# Substitutions in a nanobody against sodium/calcium exchanger regulatory protein 1

The target was sodium/calcium exchanger regulatory protein 1 from *Doryteuthis pealeii*.

Target sequence: MAADLAGKWILESSENFDDYMKAVGVGMVMRKMANAATPTQEIKIDGDSWSIKTSTTFKTTDISFTIGQEFDETTGDGRKIKTTCKIDGNAMIQDQKGSPDSILSREVKDGKMHMILKVNDVVCTRIYKRVD

Starting nanobody, numbered sequentially along the chain: EVQLVESGGGLVQAGGSLRLFCAASGFTLSGRVVAWLRQAPGKRREWVAYITSVRITDYADSVRDRFTISRDNAKNTVSLQMNSLKPEDTAIYFCAAYRLTSGGDDLGDDNFDHWGQGTQVTVSS

Folding the sequences together gives this model.
């Protein structure tokens, strides 16, 4: 269920993240740092009110939103975009409207969070495991 | 006074070695990306090496395996060890720094908020 996303998560595996970051316009130094990082996400859910705190050794971002309500997001790489999040079955979908548009989905499968990042034809898969 | 100062340049024979230093005063290098760039006569300024606040490094292909960048946050300095120098390495070398807080071209001239005056390196054949 989407509520299973609540809690603390740490990156376990990543595929195509460099290509995703290139496609959204992340600079080479930030990509080098981000590819080497092992981020954690802390997801808090109170009804339709969500927050997601993503932390690395060099950067922490924190977004808060209400499901269905558009908000202003500053991404980890500094893009200022409009974002709306929705529930789709067991997944939470983060629809980022920018230049370019990007869609992030998060779903718990077999006790792990599967995060899928899409931009244009690029699909990035990042798998997180739960932290006690 | 806020400044970034390079030192260690000079004249060296091809195949020789040189170590450049970049020292900051009036601000700290910790938390910043520090890069070395160079400009040869009649050429565009190009980045040579960078080191991040968490000591991740990268190098331009032309200097990879010959140059080593390192930082000493306690001394507020960055250094560039240059080995196996070639005449093509002759240039003015600049140290520059910025905070990694914006997207786009990270190593474009407009991203750096602190620049040194430059130090000349001349490699004779």

All structures and binding effects described here were computed, not measured.

## CDR2 and CDR3 together

The first design combined p.Thr52Phe, p.Val54Ser, p.Ser102Ala and p.Gly104Tyr in the nanobody, and predicted affinity fell sharply. Thr52 had rested against target Met33, while the other three residues had only grazed the target. The variant could not be placed reliably. Crowding by the new aromatic rings was plausible, but no single substitution could be blamed, and the starting nanobody remained the working design.

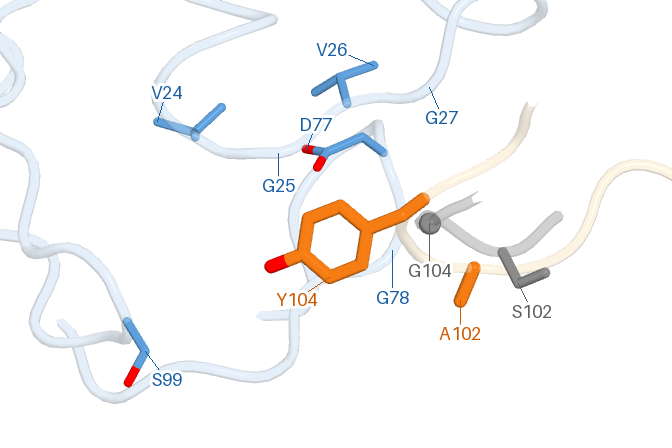
Nanobody p.Gly104Tyr and p.Ser102Ala near target Gly25, Gly27 and Asp77, with old side chains in gray, new ones in orange and target residues in blue. Each close-up shows one of several predicted models, with close polar atoms joined by dashes; the discussion ignores those that don't recur across predictions.

With p.Ser53Leu, p.Ser102Trp, p.Gly103Met and p.Leu107Tyr, predicted affinity also fell steeply. Gly103 had shared a backbone hydrogen bond with target Asp77, and Leu107 had lain against target Met28 and Val29; the serines had made little or no contact. Every replacement was larger, so CDR3 may no longer have fitted, though there was no dependable binding geometry to check.

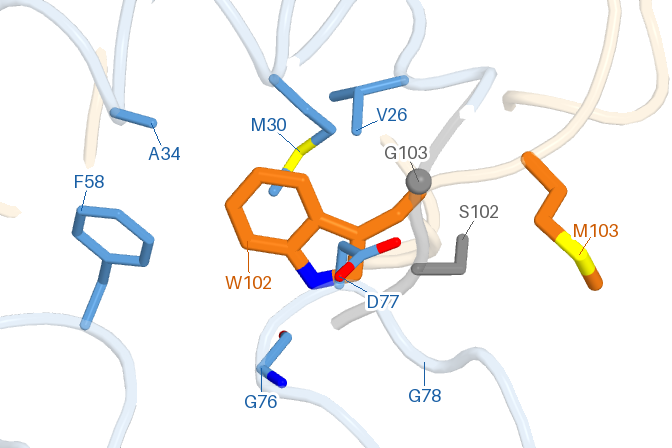
Nanobody p.Ser102Trp and p.Gly103Met with target Met30, Phe58 and Asp77, the old binder overlaid on the new pose.

The combination of p.Ser53Phe, p.Val54Ile, p.Ser102Pro and p.Asp105Gln made predicted affinity rise. In CDR2, Ser53 had lacked a steady partner and Val54 had only brushed target Met33 and Phe58, whereas Phe53 and Ile54 each packed against both. In CDR3, Pro102 settled against target Asp77 and Gly78, and position 105 stayed free. Better burial of the hydrophobic methionine and phenylalanine was a reasonable explanation, although it was not isolated. All four substitutions entered the working design.

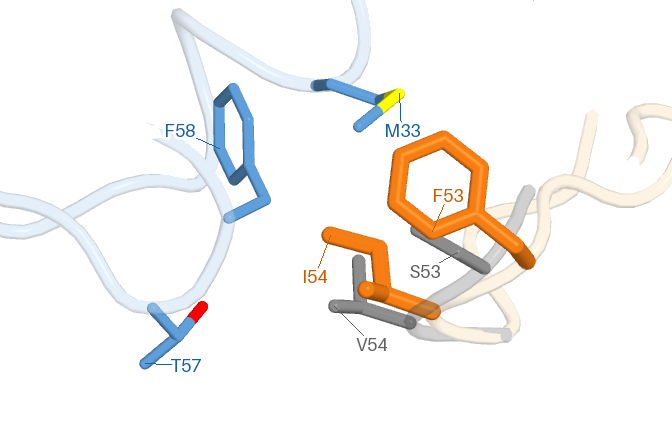
Nanobody p.Val54Ile and p.Ser53Phe beside target Met33, Thr57 and Phe58.

## Along the target helix

On its own, p.Ile56Val left predicted affinity about level and was not kept. Valine, one carbon smaller, still reached target Lys32 and Met33. Elsewhere, Gly103 and Gly104 gained backbone hydrogen bonds to target Gly27, while Phe53 lost its packing against target Phe58. Either branched side chain seemed adequate here.

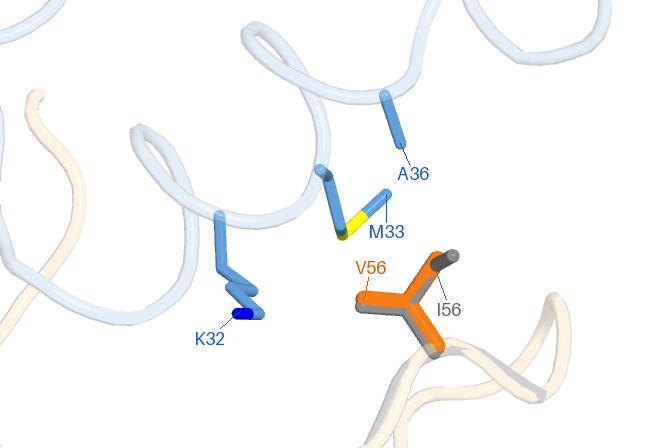
Nanobody p.Ile56Val beside target Lys32, Met33 and Ala36.

The design with p.Thr101Asn showed essentially no change in predicted affinity. Thr101 in CDR3 had no consistent contact, and asparagine only skimmed target Met30, as might be expected of a peripheral site. Leu100 picked up target Met33 and Pro102 formed a backbone hydrogen bond with target Gly78, without net benefit. Threonine stayed.

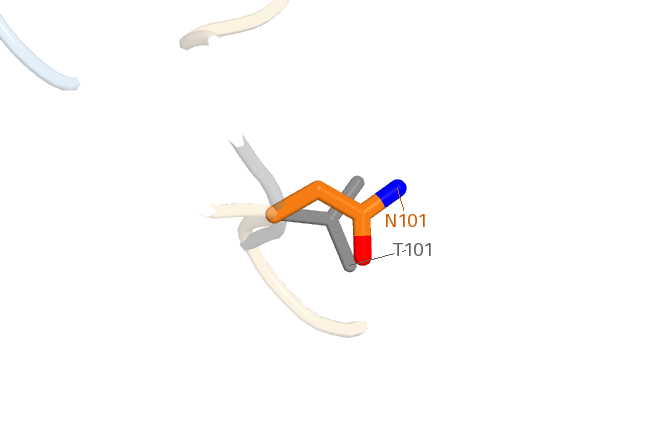
Nanobody p.Thr101Asn, with no target residue close enough to draw.

Next came p.Leu100Ile, and predicted affinity fell. Leucine had covered target Val29 and Met30, but isoleucine met target Met33 instead. Nanobody Val33 also lost target Val29, and Asp106 lost its hydrogen bond to target Met28, although Ile56 gained target Ala36. Moving the side-chain branch next to the backbone may have shifted how CDR3 sat on the helix, so equal size did not guarantee equal fit. Leucine was retained.

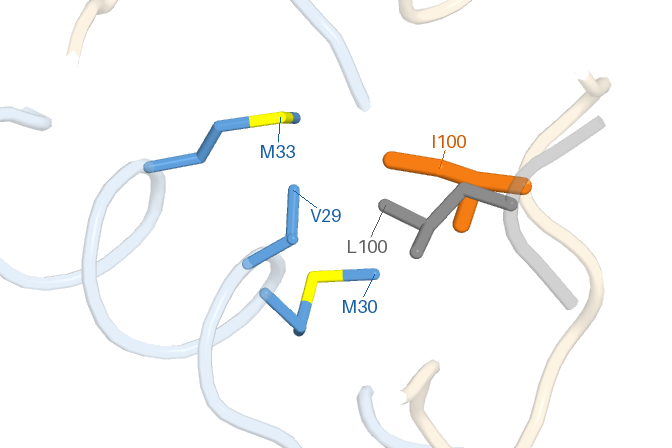
Nanobody p.Leu100Ile with target Val29, Met30 and Met33.

A design carrying p.Phe53Met, p.Ile54Glu, p.Ile56Glu and p.Asp106Leu gave a large fall in predicted affinity and was discarded. No trustworthy complex emerged. The three CDR2 residues had together covered target Lys32, Met33 and Phe58, while Asp106 had hydrogen-bonded to the backbone of target Met28 and Val29. Putting charges on a largely hydrophobic patch and removing a polar anchor could each have been costly.

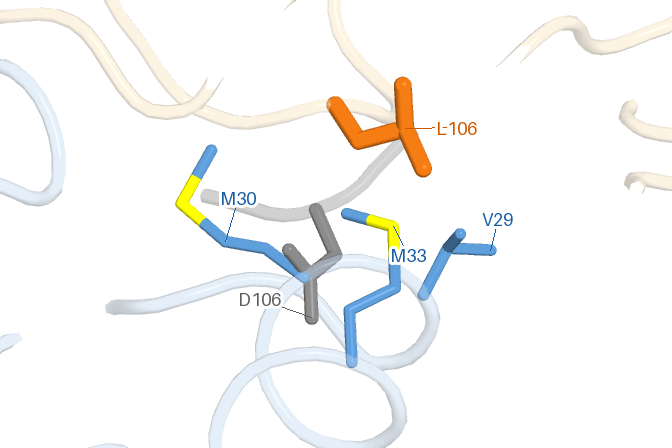
Nanobody p.Asp106Leu with target Val29, Met30 and Met33, the old binder overlaid on the new pose.

After p.Tyr98Ala in CDR3, predicted affinity fell. The tyrosine had made only glancing contact with target Val29, and alanine made no steady contact. Beyond that site, Val33 lost target Val29 and Asp58 lost target Lys32; new contacts from Leu100 to target Met33 and Gly104 to target Gly25 did not compensate. The ring, which was kept, may have braced the surrounding binding surface.

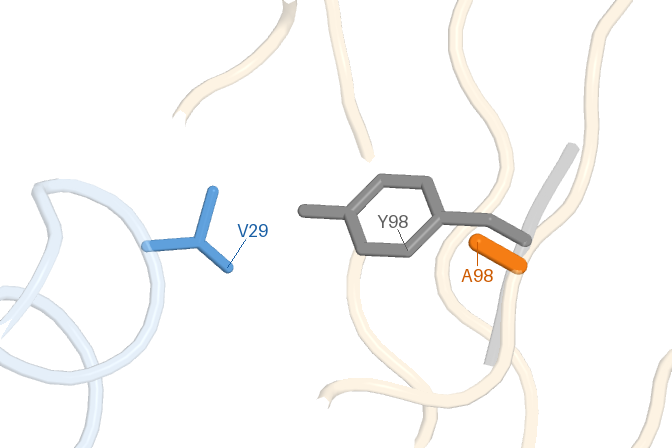
Nanobody p.Tyr98Ala near target Val29.

Pairing p.Ile56Val with p.Tyr98Phe left predicted affinity roughly unchanged. Phe98 grazed target Val29 as tyrosine had, and Val56 held target Lys32 and Met33. As with valine alone, Gly103 gained a backbone bond to target Gly27 and Phe53 slipped off target Phe58. Set beside the alanine result, this suggested that the ring at position 98 mattered more than its hydroxyl. Neither substitution was adopted.

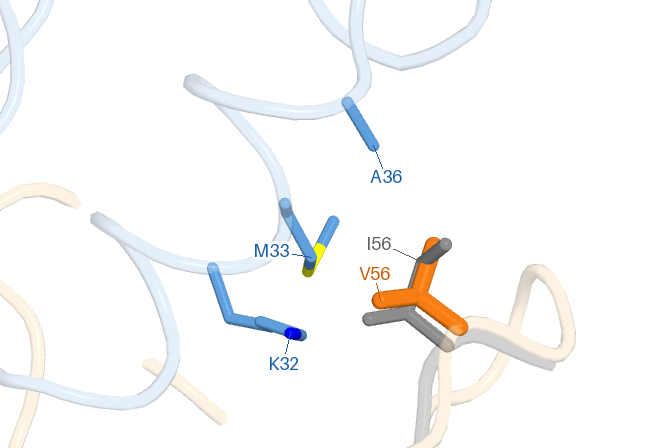
Nanobody p.Ile56Val with target Lys32, Met33 and Ala36.

When p.Ile56Val was combined with p.Asp110Glu, predicted affinity again held steady. Val56 preserved the packing against target Lys32 and Met33, and neither acid at CDR3 position 110 engaged the target consistently. Lengthening that side chain at constant charge apparently mattered little, and the working design stood.

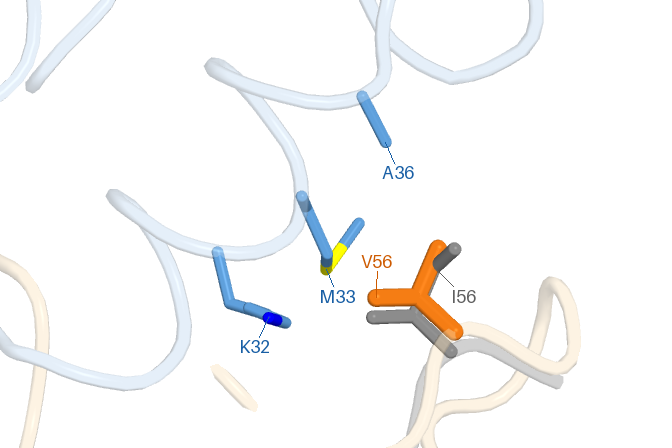
Target Lys32, Met33 and Ala36 around nanobody p.Ile56Val.

## The start of the helix and its surroundings

Together, p.Thr52Val, p.Phe53Ala, p.Gly104Tyr and p.Gln105Asp caused predicted affinity to fall. Val52 added target Val29 to its Met33 contact, Tyr104 brushed target Gly25 and Gly27, and the previously free position 105 now hydrogen-bonded to the backbone of target Met28 and Val29. However, Ala53 scarcely reached target Phe58, Ile54 lost target Met33 and Phe58, and Ile56 traded target Lys32 for Phe58. The lost CDR2 packing may have outweighed the additions, and none of the four was carried forward.

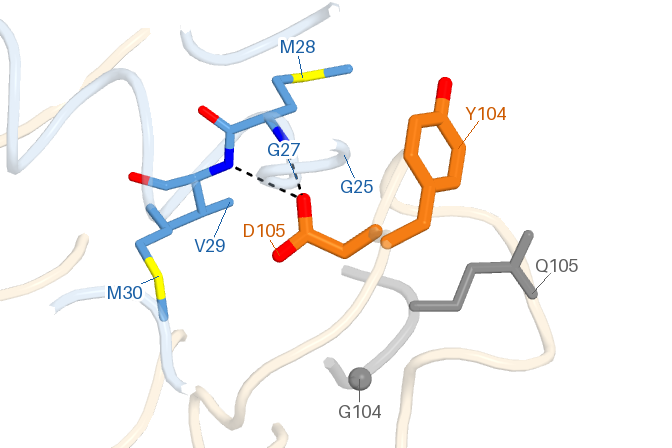
Nanobody p.Gln105Asp and p.Gly104Tyr near target Gly25, Gly27, Met28 and Val29.

The single substitution p.Leu107Trp sent predicted affinity sharply down. Leucine had fitted against target Met28 and Val29, whereas tryptophan lay over target Gly27, Val29 and Met30. Asp106 lost its hydrogen bond to target Met28, and over in CDR2, Ile56 lost target Met33. The bulky indole seemed to displace the nanobody on the helix, and Leu107 stayed.

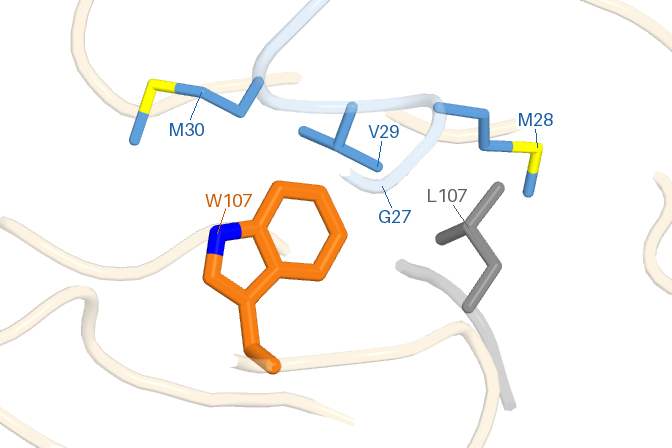
Nanobody p.Leu107Trp with target Gly27 through Met30, the old binder overlaid on the new pose.

With p.Asp106Val alone, predicted affinity fell heavily. Aspartate had sat against target Gly27 and Val29 and bonded to the backbone of target Met28 and Val29; the valine variant had no convincing binding mode. Backbone NH groups in the first turn of a helix lack partners within it, so they suit a carboxylate. Valine cannot provide that capping, nor could the earlier leucine, which plausibly contributed to both falls. Aspartate was kept.

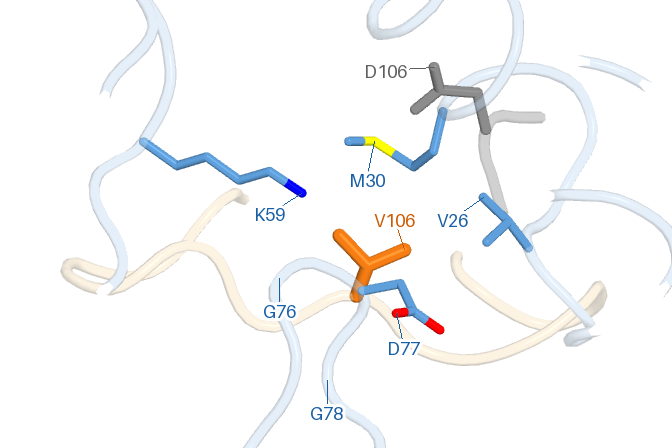
Nanobody p.Asp106Val with target Val26, Met30 and Asp77, the old binder overlaid on the new pose.

Combining p.Ile56Val with p.Gly108Asp produced a slight rise in predicted affinity, and both joined the working design. Val56 kept target Lys32 and Met33, while CDR3 position 108 had no steady partner before or after. Gly103 gained a backbone bond to target Gly27, but that had also occurred in neutral designs. Valine's earlier neutrality pointed toward Asp108 or the pairing, though the contacts did not explain the gain.

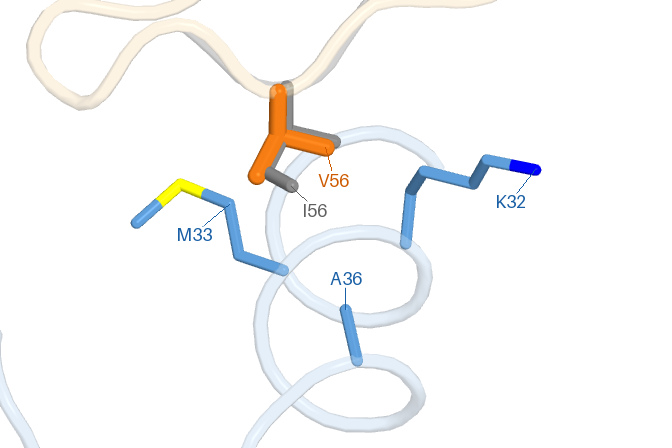
Nanobody p.Ile56Val next to target Lys32, Met33 and Ala36.

## CDR3 and the target's Asp77 loop

The reversion p.Pro102Ser made predicted affinity rise and was carried forward. In the working design, proline had only lightly touched target Met30 and Gly76 through Gly78, and serine merely grazed target Asp77. Asp106 gained packing against target Gly27 and Met28, while Leu100 lost target Val29. Releasing proline's backbone constraint may have let Asp106 seat better. The result also suggested that the earlier four-substitution gain had come from proline's companions.

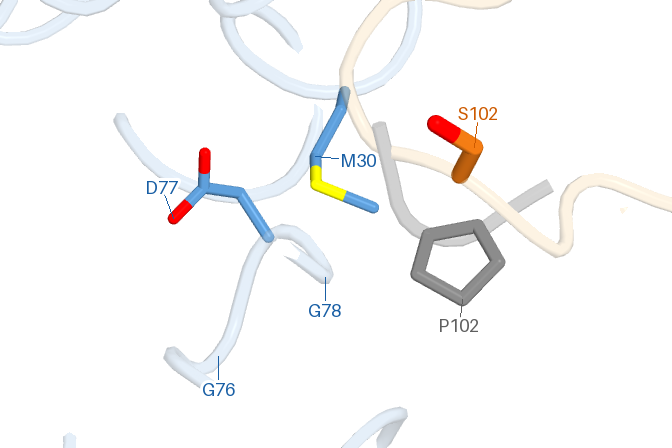
Nanobody p.Pro102Ser near target Met30, Gly76, Asp77 and Gly78.

With p.Gly103Asn, predicted affinity probably fell, and the substitution was not kept. Glycine had made backbone-to-backbone hydrogen bonds with target Gly27 and Asp77. Asparagine preserved the first, bonded to the Asp77 backbone through its side chain instead, and packed against target Met30 and Asp77. Glycine's conformational freedom may have suited this spot between two target loops, but the contacts offered no clear explanation.

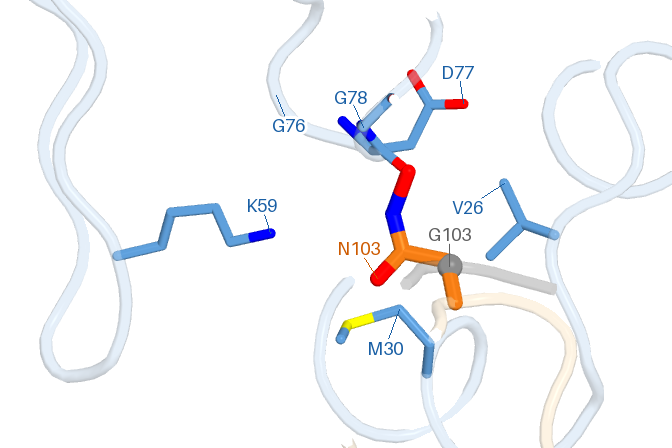
Nanobody p.Gly103Asn among target Val26, Met30 and Asp77.

## The whole interface

The best design overall carried p.Ser53Phe, p.Val54Ile, p.Ile56Val, p.Asp105Gln and p.Gly108Asp. Its predicted affinity was far above that of the starting nanobody, and its interface was modelled with confidence.

Final sequence: EVQLVESGGGLVQAGGSLRLFCAASGFTLSGRVVAWLRQAPGKRREWVAYITFIRVTDYADSVRDRFTISRDNAKNTVSLQMNSLKPEDTAIYFCAAYRLTSGGQDLDDDNFDHWGQGTQVTVSS

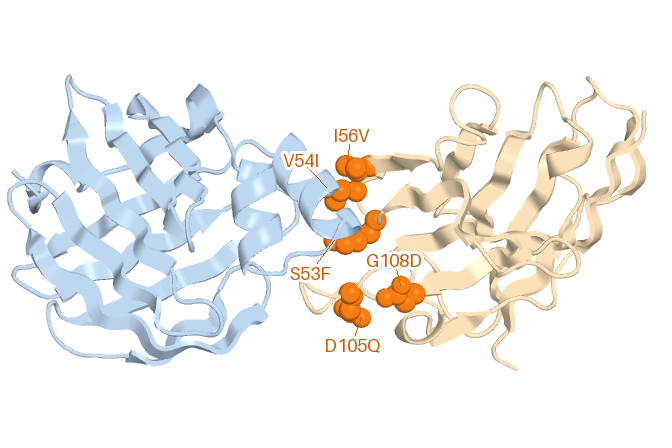
The whole final complex, with the target in pale blue, the nanobody in pale orange and side chains that differ from the start as orange spheres.

The predictions favored a binder that covered the hydrophobic face of the target helix and capped its start. Nanobody Phe53 and Ile54, introduced together, supplied sizeable nonpolar side chains for target Met33 and Phe58, with Thr52 and either valine or isoleucine at 56 alongside. Leucines at 100 and 107 covered target Met28 through Met30. Nanobody Val33 and Tyr50 met target Val29, Trp47 met target Met28, and Asp58 met target Lys32, although these positions were never varied.

The clearest polar preference was for aspartate at nanobody position 106. Around it, the predictions favored an aromatic ring at 98, serine over proline at 102 and probably glycine at 103. They argued against a hydrophobic residue at 106, tryptophan at 107, isoleucine at 100 and alanine at 98. On the weaker evidence of combined substitutions, they also discouraged shrinking or charging the CDR2 patch and loading the CDR3 tip with bulky side chains.